Mutating a nanobody against bacterial aspartate ammonia-lyase

Target, aspartate ammonia-lyase: MANTSTTGAAGEHYVMCQLLRRGLIAALAPTGVPNADIIVTDEIGDKLCAVQVKTRLKPGSDKGWHMSVKHERIISPNIYYCFVGFETQPPGCWIMPSDVVADVLKRSHAHWLAQPGKNGQAHKENDMRRLCESYDHENFLPEFSLGWLDPYKDRWDLLEAATKE

Starting nanobody, numbered sequentially rather than by an antibody scheme: QVQLQESGGGLVQAGGSLRLSCAASERLSRLKTVGWFRQAPGREREFLAQINLSVDYTYYAESVKDRTTISRDNAKNTVYLEMNNLNADDTGIYFCAAAKFGPRLTPGTPDYWGQGTQVTVSS

This is the structural model for those sequences.
Amino acid sequence: MANTSTTGAAGEHYVMCQLLRRGLIAALAPTGVPNADIIVTDEIGDKLCAVQVKTRLKPGSDKGWHMSVKHERIISPNIYYCFVGFETQPPGCWIMPSDVVADVLKRSHAHWLAQPGKNGQAHKENDMRRLCESYDHENFLPEFSLGWLDPYKDRWDLLEAATKE
Amino acid sequence: QVQLQESGGGLVQAGGSLRLSCAASERLSRLKTVGWFRQAPGREREFLAQINLSVDYTYYAESVKDRTTISRDNAKNTVYLEMNNLNADDTGIYFCAAAKFGPRLTPGTPDYWGQGTQVTVSS
Repeated sequence: MANTSTTGAAGEHYVMCQLLRRGLIAALAPTGVPNADIIVTDEIGDKLCAVQVKTRLKPGSDKGWHMSVKHERIISPNIYYCFVGFETQPPGCWIMPSDVVADVLKRSHAHWLAQPGKNGQAHKENDMRRLCESYDHENFLPEFSLGWLDPYKDRWDLLEAATKE
Repeated sequence: QVQLQESGGGLVQAGGSLRLSCAASERLSRLKTVGWFRQAPGREREFLAQINLSVDYTYYAESVKDRTTISRDNAKNTVYLEMNNLNADDTGIYFCAAAKFGPRLTPGTPDYWGQGTQVTVSS
């Protein structure tokens, strides 16, 4: 199944469930709000953060999530991503600051552009980006080797901290 | 430019412990990752430990994880490496390394390196 509206909604509701169970107030953003799927705050309403949810049913050959060039420019201490993978039970979830996501997307795309394509032809610039569990097949990105997502696995505490103070 | 300065090296007896310091010339909050490598004579630099500062996550090389601790003191802009139960194989030059980007350190990924501090383990 491609990344349909039902897949995205499933990921959003999974994240909502996890946030509410932890005592955070979470609400789906209104339709048309850019760069946010969920608004999160603590029970006092002291501070808000925004969450974008990226969902996959299957990891694909590159074990990644679909992203776009715009995500390279979304950098804020109050914006987080939740990457959800439904291929496991329970689903995998990685909570990531927006600057980390922006950095890896910029670096991986720049590296990909610099590599020769099939039959030695140069890759063409495009708007597609991938956030992958590993970039080991790209020798220039050893800092994003397998396991690089481990610091972000199930880090709901990052959202708890972001909504306080 | 960030400058990293190691201290705390020297002669240590086998079975002893070391505590190395890495003082940064800028606030640690401007770095993503700080870590430690070592280099024995005639060998390549070997990763030991790192701390990912933005998410407070530590990662250790398998060979030393049971006796090594990395920590930080933001007020002093300093990262520490503590290693216990030293043996002769721990002799070498210990380097502090830092990156402004990326979550994992390898020998080719740091933006900044310290000068290194010699640790010598004697019997």

All structures and binding changes here were computed, not measured.

The first variant, Y57H in CDR2, was predicted to bind less tightly than the starting nanobody, which served as the initial reference. The binder's Y57 had rested against target D150 and P151, whereas the histidine variant could not be placed with confidence. Aromatic rings stack well on proline, and the smaller, more polar imidazole may have been a poorer partner for P151.

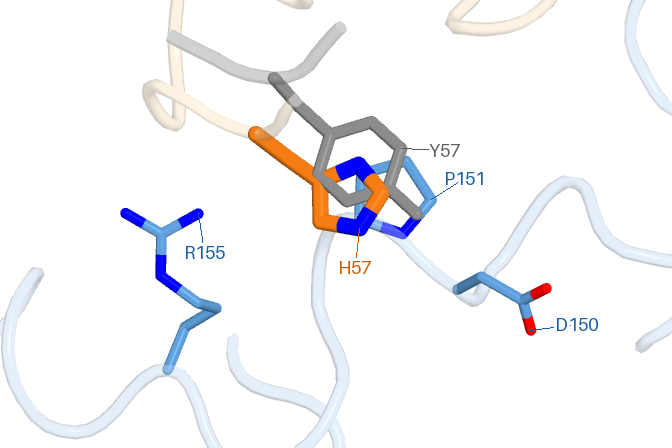
Y57H near target D150, P151 and R155, with the old side chain in gray, the new one in orange and target residues in blue. Each close-up shows one of several predicted models, with close polar atoms joined by dashes; the description keeps to bonds found in a majority of the models.

If tested, Y57S would be expected to come out far behind the reference. No reliable binding pose emerged. Serine keeps a hydroxyl but has neither the ring nor the reach of tyrosine, so it presumably left target D150 and P151 uncovered.

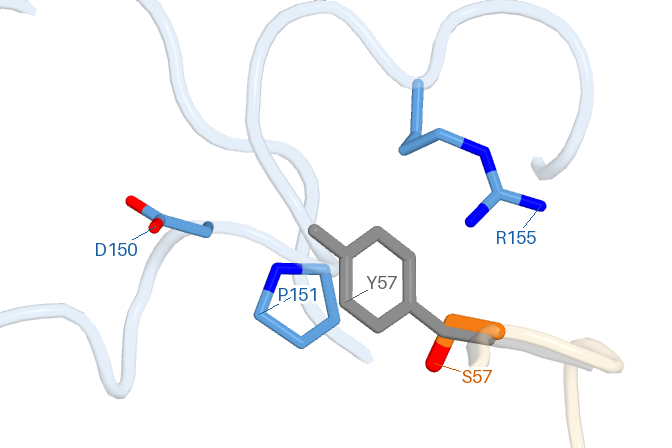
Y57S laid onto the reference pose, with target D150, P151 and R155.

With P103S in CDR3, the predicted grip on the target loosened. The proline had sat against target F144 and W148, and the serine variant's pose was uncertain. A small polar side chain was plausibly a poor match for that aromatic surface.

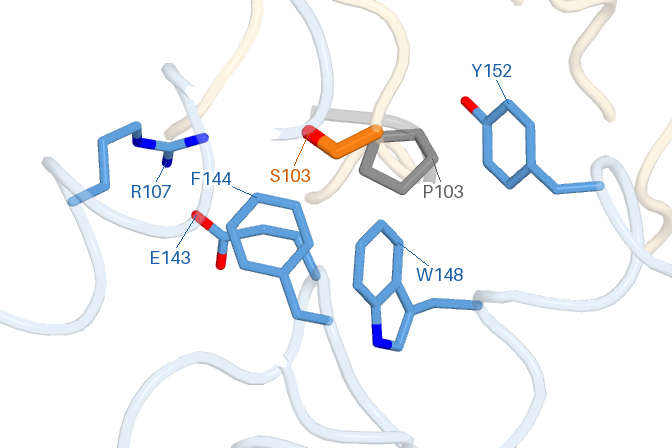
P103S with target R107, E143, F144, W148 and Y152.

For Y57L, modelled binding deteriorated sharply against the reference. Leucine is hydrophobic, but it gave no trustworthy pose to replace the tyrosine's contact with target D150 and P151. This suggested that a greasy side chain alone was not enough, and that a flat shape mattered.

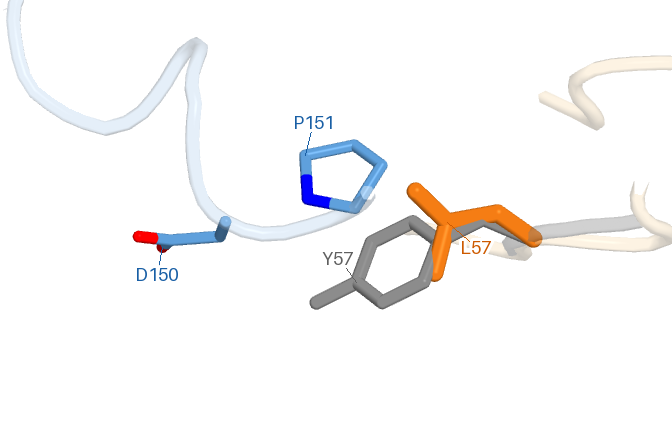
Y57L laid onto the reference pose, beside target D150 and P151.

The computed verdict on T106D in CDR3 was that it was detrimental. The threonine had leaned on target P142, and the aspartate variant's placement was unclear. One possible cause was the new negative charge, next to a nonpolar proline and close to the target's acidic E143.

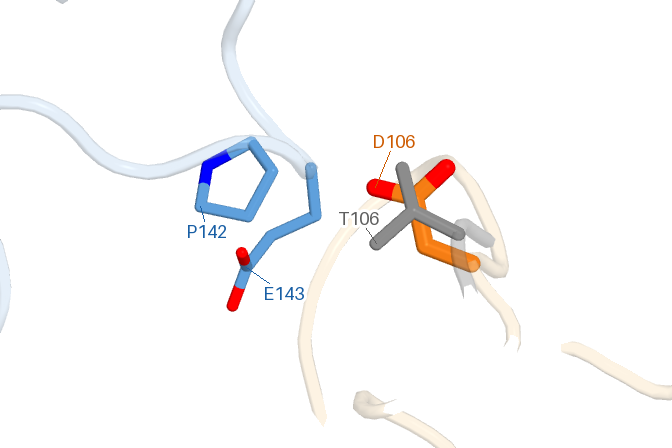
T106D beside target P142 and E143.

Carrying Y57M, the binder formed a much weaker predicted interaction than the reference did. Again no dependable pose was found. Methionine is long and can mould itself to a surface, but apparently that could not replace a rigid ring lying on target D150 and P151.

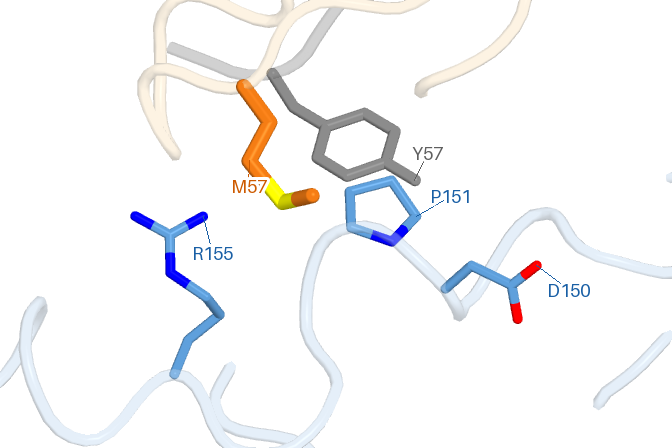
Y57M with target D150, P151 and R155.

The T109N variant, in CDR3, was predicted to bind about as tightly as the reference. Threonine had packed against target E143, which asparagine only grazed. Elsewhere, the binder's R104 gained a hydrogen bond to target S145 but lost its packing on W148, and the binder's T106 came away from target P142. The gain and the losses may have cancelled out, and the mutation was not kept.

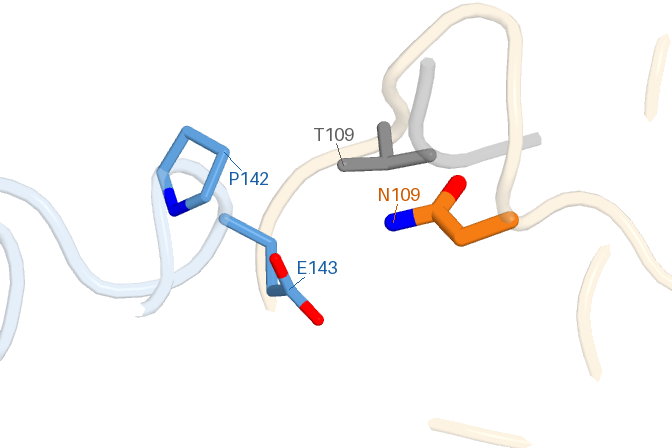
T109N beside target P142 and E143.

In a test, V55R in CDR2 should fall well behind the reference, going by the prediction. Valine had nestled against target Y152 and L158, with a backbone hydrogen bond to target R155. The arginine variant had no convincing pose. A long, charged side chain probably fitted badly in this hydrophobic spot, especially with the positive R155 nearby.

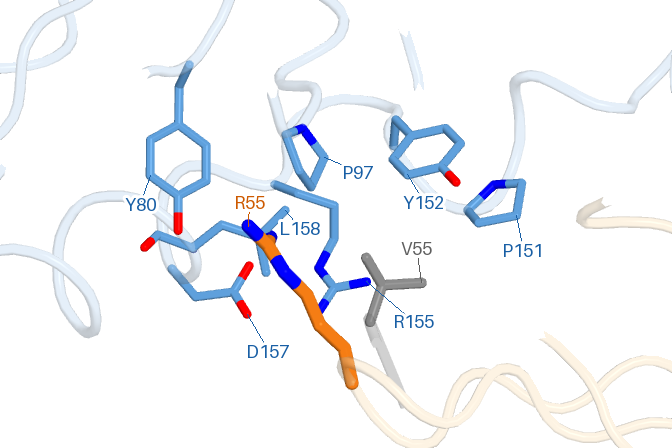
V55R laid onto the reference pose, with target P97, P151, Y152, R155 and L158 among the residues drawn.

The modelled grip of the T106S variant neither tightened nor loosened, so the reference stayed. Serine lacks threonine's methyl group and only brushed target P142. That contact therefore seemed to be worth little, and the earlier trouble with aspartate more likely came from the charge it added.

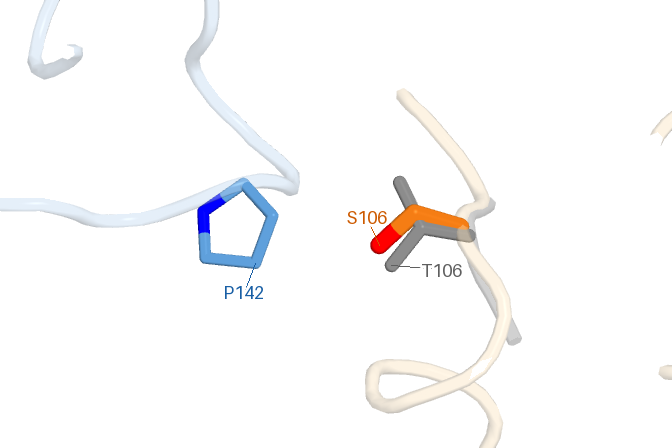
T106S beside target P142.

With R104K in CDR3, predicted binding improved, and this variant became the reference. Lysine kept the arginine's backbone-to-backbone hydrogen bond with target E143 and its packing on E143 and W148. It added hydrogen bonds to target S145 and the backbone of L146. Both side chains offer a hydrocarbon stem and a positive tip, but in this version of the binder the lysine seemed better placed to reach the polar groups of that target loop.

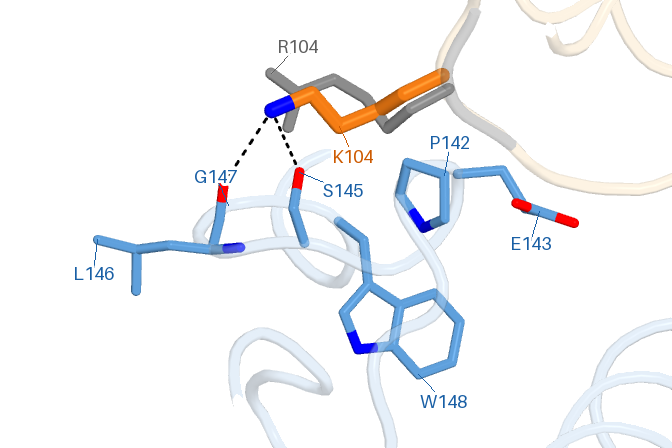
R104K with the target stretch from P142 to W148, including E143, S145 and L146.

N52R in CDR2, added to the R104K reference, was judged strongly detrimental in the calculations. Asparagine had made only glancing contact with target P151, and with arginine the pose became unreliable. Losing so light a contact hardly explained the result, so there may simply have been no room for a large charged residue.

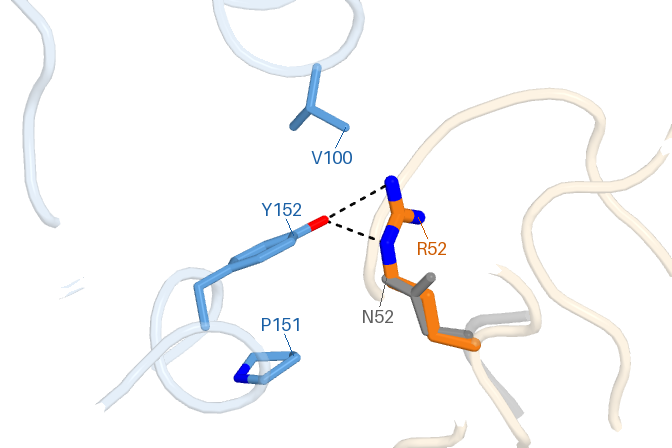
N52R with target V100, P151 and Y152.

With Y57N, the binder's computed interaction was far weaker than that of the reference. Once more the tyrosine's packing on target D150 and P151 gave way to an uncertain pose. Histidine, the only aromatic replacement tried, had been the least damaging, which supported the idea that this site favored a ring.

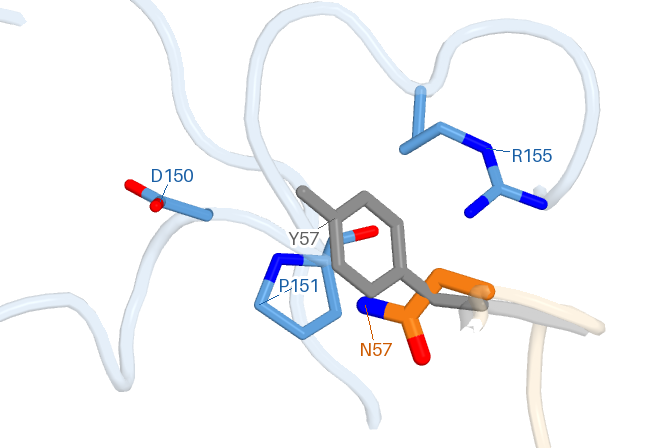
Y57N laid onto the reference pose, with target D150, P151 and R155.

The P103G variant was predicted to bind much more tightly than the reference and took its place, with R104K retained. Proline had by now been packing on target E143, F144 and W148, all of which glycine scarcely touched. The gains came elsewhere: the binder's F101 picked up target R107 and E143, and its V55 reached target P97, although its K104 stopped packing on E143. Removing the proline ring may have freed space or backbone angles that let neighboring residues settle better. Serine had not helped here, so the benefit seemed to need more than just losing proline.

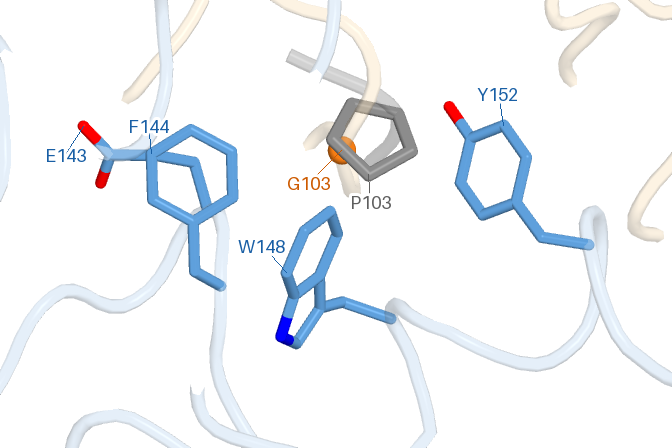
P103G with target E143, F144, W148 and Y152.

If G103S were tested, it would be expected to land far behind the new reference. Serine made more contact than glycine, packing on target E143 and F144. However, the binder's F101 traded target E143 for target D103, its G102 lost a backbone hydrogen bond to target Y152, and its T109 lost target P142. Even a small side chain seemed to shift the loop at a cost to its neighbors, so glycine stayed.

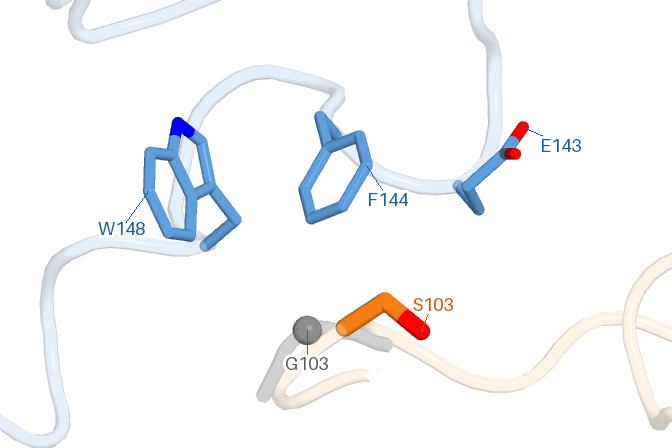
G103S with target E143, F144 and W148.

With Y59T in CDR2, the predicted grip tightened, and the mutation joined P103G and R104K in the reference. Tyrosine had hydrogen-bonded to the backbone of target G147 and rested on P151, while threonine made no consistent contact with the target. In exchange, the binder's K32 packed on target V100, its N52 hydrogen-bonded to target Y152, and its V55 met target P151. The bulky ring may have been keeping the rest of the binder from seating closely.

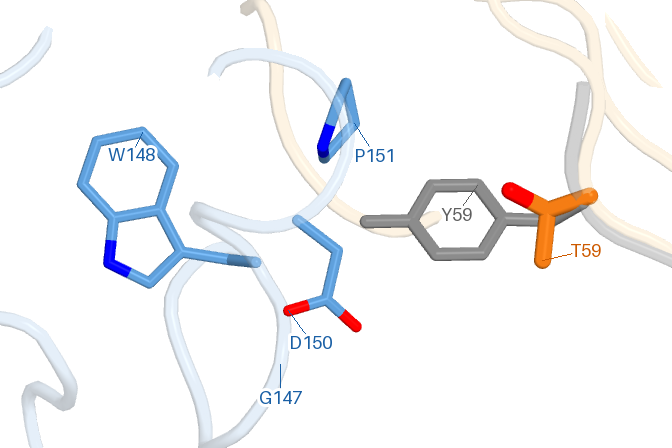
Y59T with target G147, W148, D150 and P151.

For the reversion K104R, modelled binding held steady, and lysine was kept. Arginine now reproduced the lysine's contacts: the backbone pairing with target E143, packing on E143 and W148, and hydrogen bonds to S145 and the L146 backbone. Lysine's earlier advantage thus appeared to depend on context, since either residue could reach these partners once the binder carried G103 and T59.

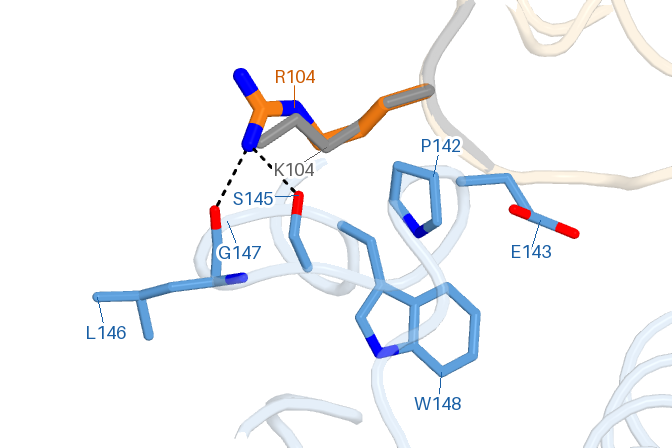
K104R with the target stretch from P142 to W148, including E143, S145 and L146.

The best design overall carried Y59T, P103G and R104K. It was predicted to bind far better than the starting nanobody, with a confidently modelled interface.

Final sequence: QVQLQESGGGLVQAGGSLRLSCAASERLSRLKTVGWFRQAPGREREFLAQINLSVDYTTYAESVKDRTTISRDNAKNTVYLEMNNLNADDTGIYFCAAAKFGGKLTPGTPDYWGQGTQVTVSS

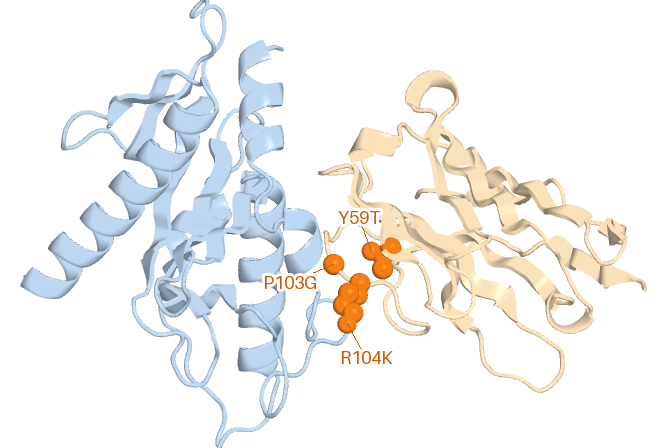
The whole final complex, with the target in pale blue, the binder in pale orange and the side chains that differ from the start as orange spheres.

Overall, the predictions favored a CDR2 with tyrosine at 57, lying on target D150 and P151, and a compact hydrophobic valine at 55, against target P97, P151, Y152 and L158. Asparagine at binder position 52 supplied a hydrogen bond to target Y152, and the smaller threonine was preferred to tyrosine at 59.

In CDR3, they favored glycine at 103 and a long, positive lysine or arginine at 104 to engage target E143, S145, L146 and W148. The binder's F101 lay against target R107, E143 and F144, its G102 backbone bonded to target Y152, and its K32 in CDR1 formed a salt bridge with target D99, though none of these was mutated. Binder positions 106 and 109 tolerated the small neutral swaps tried.

The changes to avoid, according to the predictions, were replacing the binder's Y57, particularly with a nonaromatic residue, and putting arginine at 52 or 55, serine at 103 or aspartate at 106.